# Fitting a minibinder to a strand edge of a peptidoglycan ligase

A tryptophan on a helix, beside the edge of a β-sheet, is the landmark of this site on UDP-N-acetylmuramoyl-L-alanyl-D-glutamate--2,6-diaminopimelate ligase from Marinilactibacillus piezotolerans. The binder is a 75-residue miniprotein. Every structure and every effect on binding described here comes from calculation, not from experiment.

Target sequence: MEAIGHLKYENMHLVHAIRGSNGPELSKEIAESIAGWFNKMNIENIILTTSRSHVMKKDQVTEEELNAFLEVMQKNKINVAFFEELDDALQLGVERLNPEDILLISGAHSMDTGARKTLELLKQMYPDVNHEAINNVLSSKIIGMN

Starting binder: MSKRPRIIIFIDLKSSKDVDKYKDEPKEEIIKVGNIHIVFYKVYDPGNPIALISPDELVKIVKEVLEKVEKADEQ

Backbone model:
């Protein structure tokens, strides 16, 4: 077991896209794992999204799946910010990211466009960031964009 | 005024059914964009549909990322 006292970061933030089509039992298991991350890494805050506009109808998070996830958060006393839209969750996550912080962004299919959206947010929020470098990554095939 | 950059880590949860699709790609990639390091880390779940990373494995991932970011800044 590795202690985190040697890891040099100020705060850690998490944006997680909840995946649909798995049922409430698997949703609960994933939420328990994330609660473990929260405690182990001293995560400052968790931002959840169902990524509603970016998943097909068959992959939408059901109310049962969402409630199972949120019940685990509540049972573990983890306050979360929840957004139906991926863009809003990512914007808050990037807004909270200060120097020496780490932002974790996790998910499966419901996060597929997350890398592109985050890179585009960085261009908007940090006018001095190297846009050419971001555009090169955005045109890359290696991160599963789109 | 920070000594270290901001770090964004995408933990990309891939199905184990997709291993052949991505087997020739690196497990992790680090892109430096000014004072921001962006890390793409692929995790393959043996069971569909979702990979579960233990808290101890997350510590290991973050440790590896921090070490690589430090090396990238030493140029």
């Amino acid at each position: 077991m590795e202690a985190i006292g040697h890891l040099k970061y100020e705060n850690m933030h998490l944006v997680h896209a909840i995946r649909g089509s798995n049922g409430p039992e698997l949703s609960k298991e994933i939420a328990e794992s994330i609660a473990g991350w929260f405690n182990k890494m001293n995560i400052e805050n968790i931002i959840l999204t169902t990524s509603r506009s970016h998943v097909m109808k068959k992959d939408q998070v059901t109310e049962e799946e969402l409630n199972a996830f949120l019940e685990v958060m509540q049972k573990n006393k983890i306050n979360v910010a929840f957004f139906e839209e991926l863009d809003d969750a990512l914007q808050l996550g990037v807004e909270r990211l200060n120097p020496e912080d780490i932002l974790l962004i996790s998910g499966a299919h419901s996060m597929d466009t997350g890398a592109r959206k985050t890179l585009e947010l960085l261009k908007q929020m940090y006018p001095d960031v190297n846009h050419e470098a971001i555009n090169n990554v955005l045109s890359s095939k290696i991160i599963g964009m789109n | 005024m920070s000594k270290r950059p901001r770090i964004i880590i995408f933990i990309d949860l891939k199905s184990s059914k997709d291993v052949d699709k991505y087997k020739d790609e690196p497990k992790e990639e680090i892109i430096k964009v000014g004072n921001i390091h962006i890390v793409f880390y692929k995790v393959y779940d043996p069971g569909n549909p979702i990979a579960l990373i233990s808290p101890d494995e997350l510590v290991k991932i973050v440790k590896e990322v921090l070490e690589k970011v430090e090396k990238a800044d030493e140029q």

The binder's first strand pairs with the target strand containing Leu103 and Ile105. Its other strands face target helices, while a loop and its own helix lie around the target's tryptophan, Trp37. Each variant is compared with the template, the best design so far.

## I8W and K60Y

With I8W and K60Y, computed binding goes down. The binder's Ile8 sits among target Leu97, Leu103, Ile105 and Leu122. Tryptophan reaches Val94 and Thr118 but gives up Ile105, and the binder's Arg6 loses its hydrogen bond to target Leu97. Position 60 makes no lasting contact either way, so crowding at position 8 is the likelier cause.

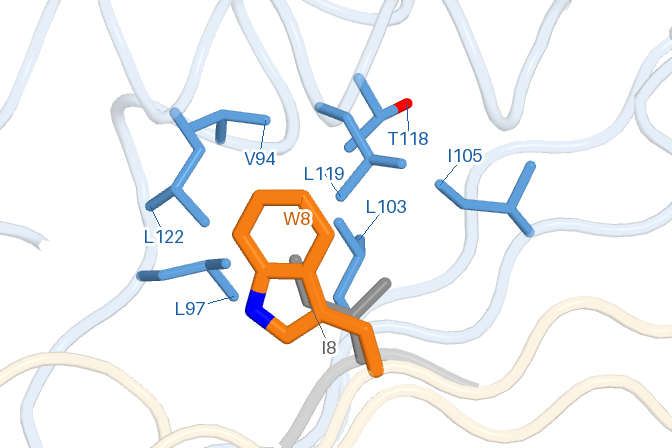
I8W among target Leu97, Leu103, Ile105 and Leu122, with the old side chain gray, the new one orange and target residues blue. Dashes in these pictures mark polar contacts in a single prediction; some don't hold up in repeat predictions, and the text doesn't count them.

## I9W, I53Y and P55L

Computed binding goes down sharply when I9W, I53Y and P55L are combined. On the pairing strand, Trp9 keeps its backbone hydrogen bonds but loses target Ile102. The binder's Tyr53 reaches target His16 and Ile30 while losing a hydrogen bond to Ser33, and Leu55 trades Gly36 for Trp37. These larger side chains may fit poorly, though their effects cannot be separated.

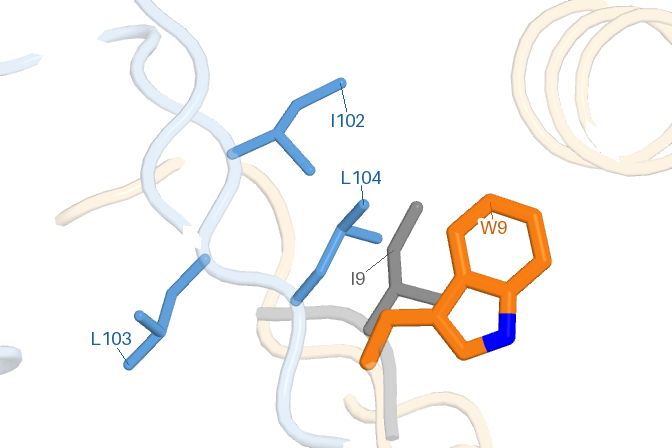
I9W beside target Ile102, Leu103 and Leu104.

## I8E and I9F

The pair I8E and I9F sends computed binding far down. The binder shifts, and neither position keeps a stable contact, not even the backbone bonds from position 9 to target Leu103 and Ile105. Burying a carboxylate among leucines is costly, which could explain the disruption, but the phenylalanine may contribute.

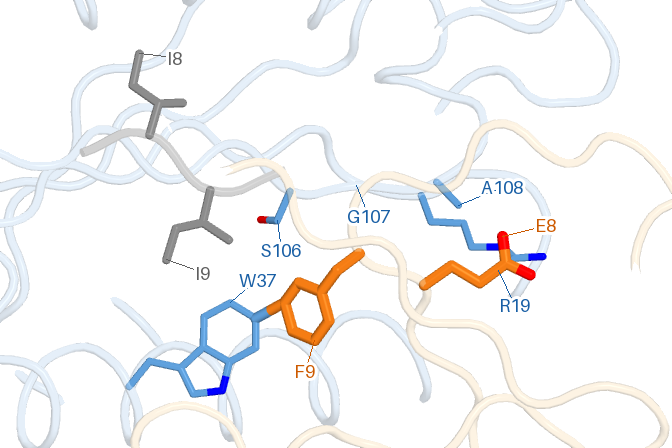
I8E and I9F, with the old binder overlaid on the new pose, near target Trp37, Ser106 and Gly107.

## D56E and V59E

D56E and V59E leave computed binding about level. On the binder's helix, position 56 loses its salt bridge to target Lys40, while Glu59 forms one and retains the valine's contact with Met41. The pose shifts, and one ion pair seems simply to replace the other.

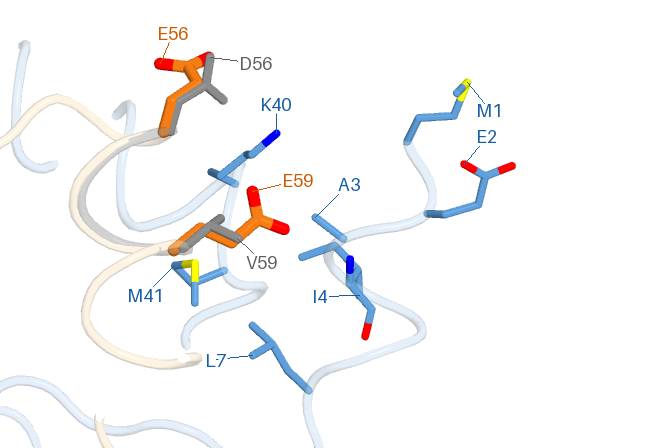
V59E and D56E near target Lys40 and Met41.

## I7T, E29D and I38V

Computed binding hardly moves with I7T, E29D and I38V. The binder's Thr7 preserves the hydrogen bonds to target Asp101 and Leu103, which need only its backbone. In the other strands, the shorter Asp29 loses target Ile142, while Val38 settles against Leu119.

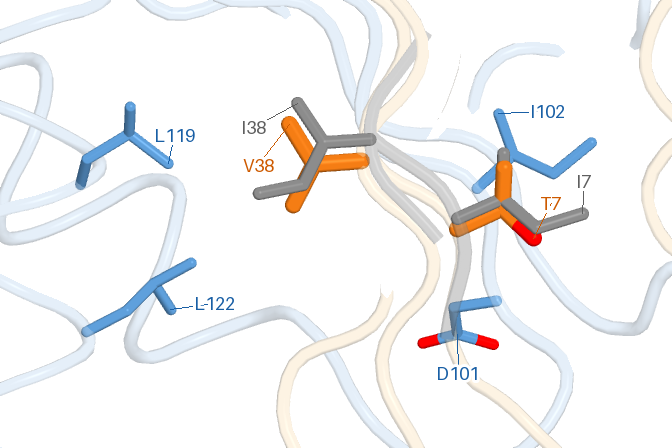
I7T and I38V with target Asp101, Ile102, Leu119 and Leu122.

## I7V, P49T and S54A

For I7V, P49T and S54A, computed binding is essentially unchanged. Valine also maintains the strand pairing at position 7. In the binder's loop, Thr49 drops a backbone hydrogen bond to target Arg19, and Ala54 only grazes Trp37, as serine did. The Arg19 bond appears dispensable.

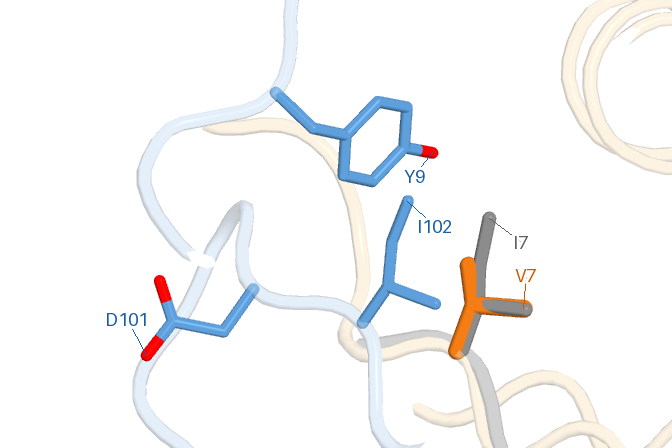
I7V near target Tyr9, Asp101 and Ile102.

## L13F and D56E

Together, L13F and D56E make little difference to computed binding. At the end of the pairing strand, Phe13 still touches target Gly107 but loses the backbone bond to it. The binder's Glu56 again forfeits the Lys40 salt bridge, this time without a replacement, suggesting that this ion pair adds little.

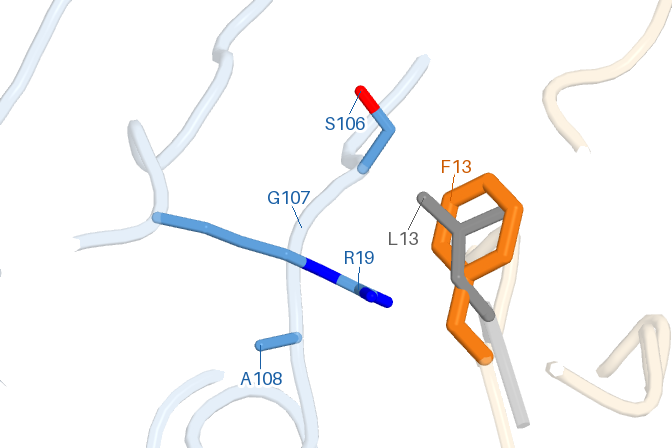
L13F beside target Ser106, Gly107 and Ala108.

## L13Y and V33I

With L13Y and V33I, computed binding goes up, and this variant becomes the template. The binder's Tyr13 leaves target Gly107 and only brushes Trp37 and Ser106. On the second strand, Ile33 keeps target Ile134 and exchanges Val129 for Ala133, while nearby Ile31 gains Ile142. An extra carbon may fill this nonpolar surface better, but neither change is tested alone.

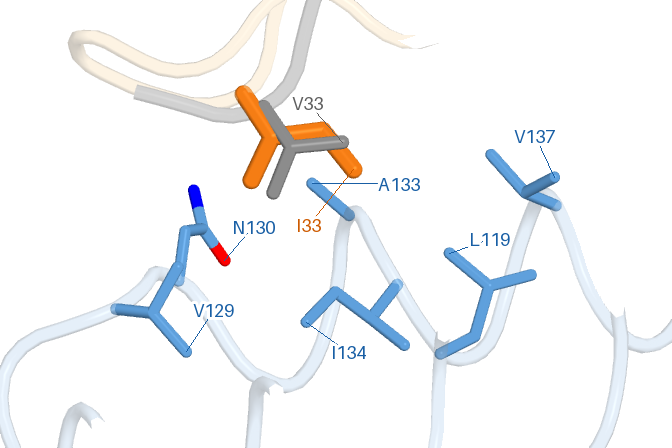
V33I against target Val129, Ala133 and Ile134.

## I8L, F10L and P49Q

A large drop in computed binding follows I8L, F10L and P49Q. The binder's Leu8 loses target Leu97 and Ile105, and Leu10 loses the phenylalanine's contacts with Met111 and Thr118. Hydrogen bonds from binder Pro5 and Arg6 also disappear, while position 49 stays out of contact. Changing the shape of both neighboring side chains probably loosens the strand.

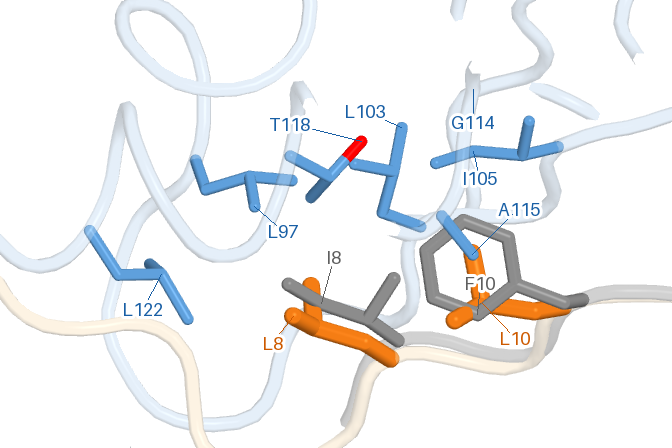
I8L and F10L among target Leu97, Leu103, Ile105, Ala115 and Thr118.

## I38L, F40Y and K63R

I38L, F40Y and K63R bring computed binding down. On the third strand, Leu38 gains target Leu119, but Tyr40 exchanges Ile142 and Ile143 for Gly144. The helix's Arg63 adds a salt bridge to target Glu2. One plausible reading is that the hydroxyl draws the ring away from nonpolar partners, at a cost the new ion pair does not repay.

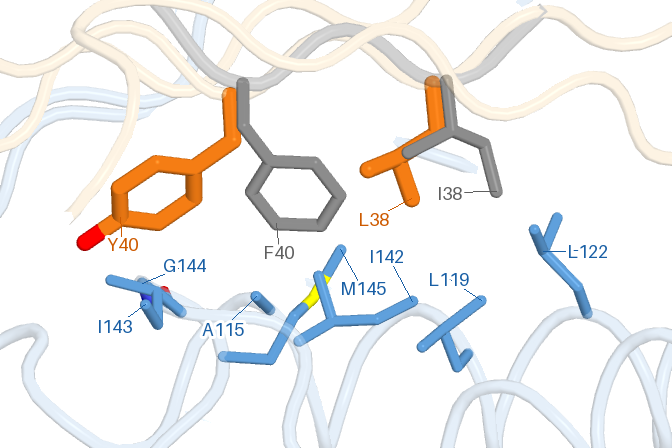
F40Y and I38L near target Ala115, Leu119, Ile142 and Ile143.

## D12E, L52F and I53V

Computed binding holds steady with D12E, L52F and I53V. The binder's Glu12 swaps contact with target Met111 for a hydrogen bond to Asn146. In the loop, Phe52 keeps target Ile30 and Ser33 but loses Ile34 and Trp37. Val53, β-branched like isoleucine, preserves both the packing and the backbone bond with Trp37.

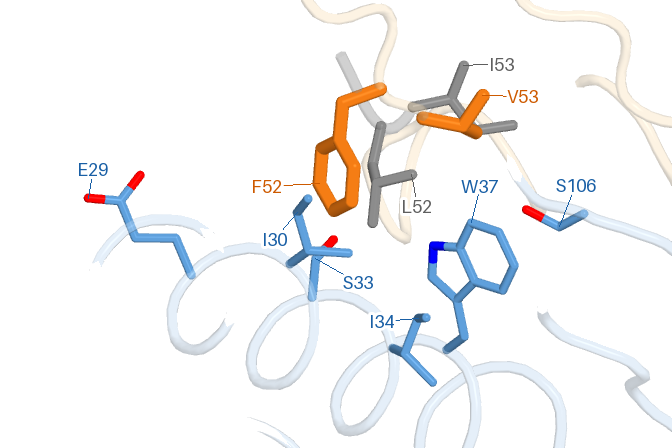
L52F and I53V beside target Ile30, Ser33, Ile34 and Trp37.

## I38L and K63Q

I38L and K63Q have no clear effect on computed binding. The binder's Leu38 again meets target Leu119, and Gln63 rests against Leu7 as lysine did, so that contact needs no charge. The tolerance of I38L here points toward F40Y or K63R as the source of the earlier decline.

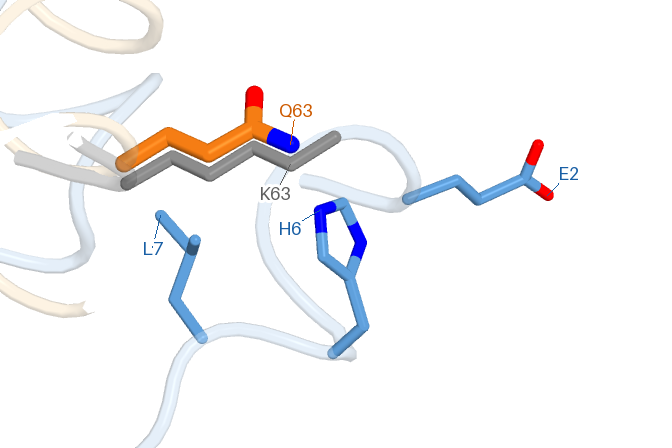
K63Q near target Glu2, His6 and Leu7.

## F10L and D12P

With F10L and D12P, computed binding stays much the same. The pose shifts, moving the binder's Leu10 to target Leu104 and Ser106, with a backbone bond to Ile105. Pro12 retains the aspartate's contact with target Met111. Phenylalanine at position 10 is thus replaceable in some settings, perhaps because the strand can reseat itself.

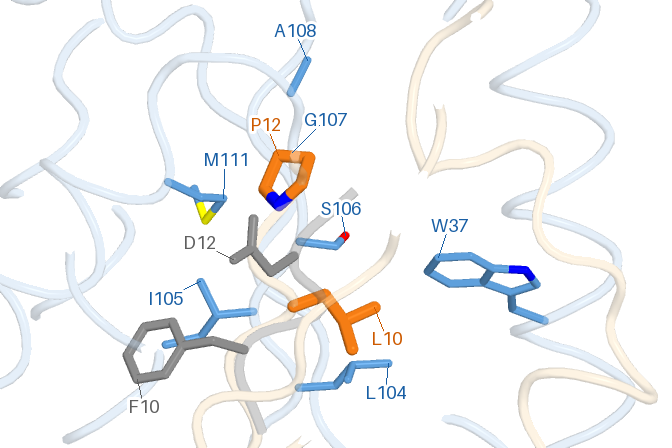
F10L and D12P near target Leu104, Ile105, Ser106 and Met111.

## F10Q, I31V and I53M

Computed binding goes down with F10Q, I31V and I53M. The binder's Gln10 hydrogen-bonds to the backbone of target Ala115 but loses Met111 and Thr118. The smaller Val31 loses target Ile142, whereas Met53 keeps its hold on Trp37. Reduced nonpolar contact at positions 10 and 31 may outweigh the new bond.

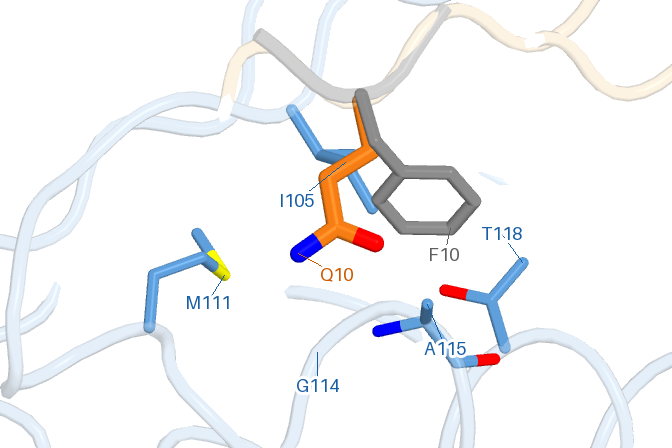
F10Q beside target Ile105, Met111, Ala115 and Thr118.

## R6S and I8V

R6S and I8V keep computed binding near the template's level. The binder's Ser6 gives up target Pro99 and Tyr126 and moves its hydrogen bond from Leu97 to Asn98. Val8 loses Leu97 and Leu122 but, unlike the other replacements there, keeps Ile105. Its β-branched shape may matter, though the contacts do not explain why so many losses cost so little.

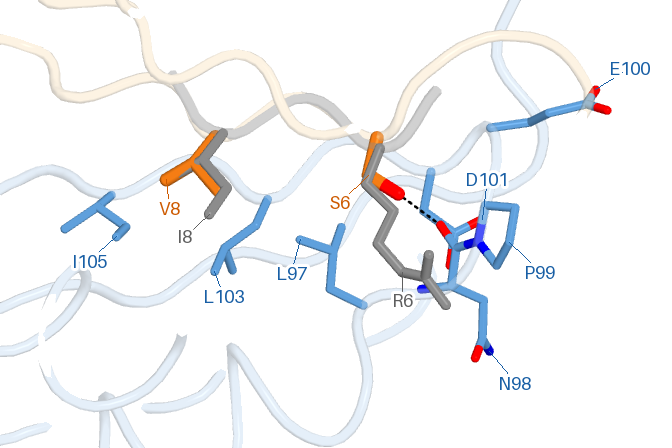
R6S and I8V near target Leu97, Asn98, Leu103 and Ile105.

## P5S, I7K and I31Y

When P5S, I7K and I31Y are combined, computed binding goes up, giving a new template. The binder's Ser5, free of proline's ring, adds hydrogen bonding with target Glu100. Lys7 loses contact with Ile102 but maintains the strand pairing. Tyr31 keeps target Val137 and trades Ile142 for Lys141, whose long side chain suits an aromatic face. Any of these changes could contribute.

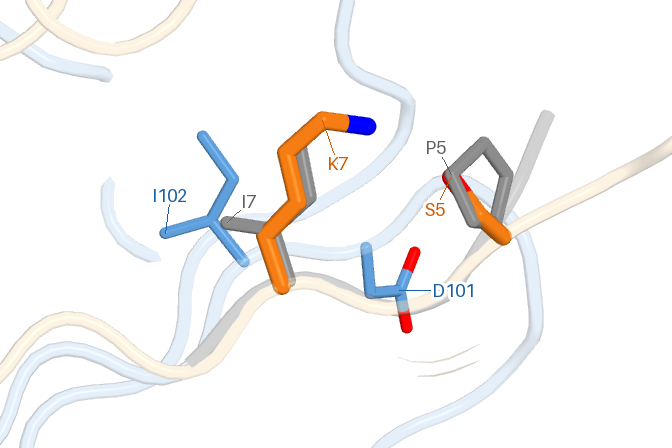
I7K and P5S near target Asp101 and Ile102.

## What the target asks of a binder

The best design overall carries L13Y and V33I together with P5S, I7K and I31Y. Its interface is predicted with confidence, and its computed binding exceeds that of the start.

Final binder: MSKRSRKIIFIDYKSSKDVDKYKDEPKEEIYKIGNIHIVFYKVYDPGNPIALISPDELVKIVKEVLEKVEKADEQ

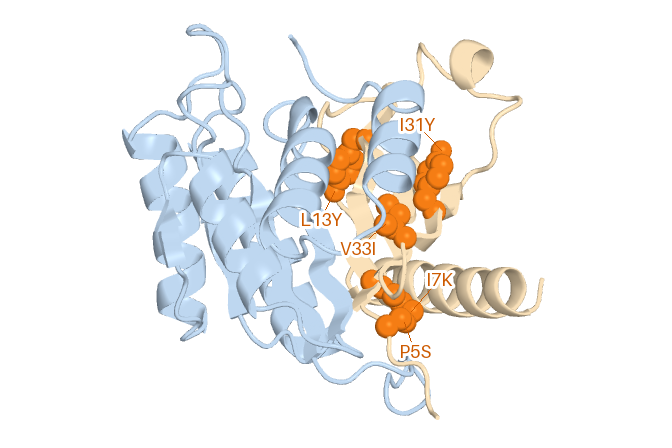
The final complex, with the target pale blue, the binder pale orange and the side chains that differ from the start as orange spheres.

The predictions favor a strand paired with the target from Glu100 to Ile105, with compact, β-branched hydrophobic residues at binder positions 8 and 9. Isoleucine serves at both, and valine is tolerated at 8. Position 10 suits a nonpolar side chain, preferably phenylalanine. Position 7 works through its backbone and accepts varied side chains.

On one flank, the favored design places Tyr31, Ile33 and Phe40 against the target's Val137, Ile134 and Ile143, respectively. On the other, isoleucine or valine at binder position 53 meets target Trp37, and nonpolar Leu58 and Val62 cover target Met41. Ser5 and Tyr13 belong to improved variants, although their individual contributions are unknown.

The predictions discourage aromatic bulk at positions 8 and 9, charge or leucine at 8, glutamine at 10 and tyrosine at 40, all seen only alongside other changes. New salt bridges around the binder's helix bring no evident gain, so the modelled priority is close nonpolar packing around an intact strand pair.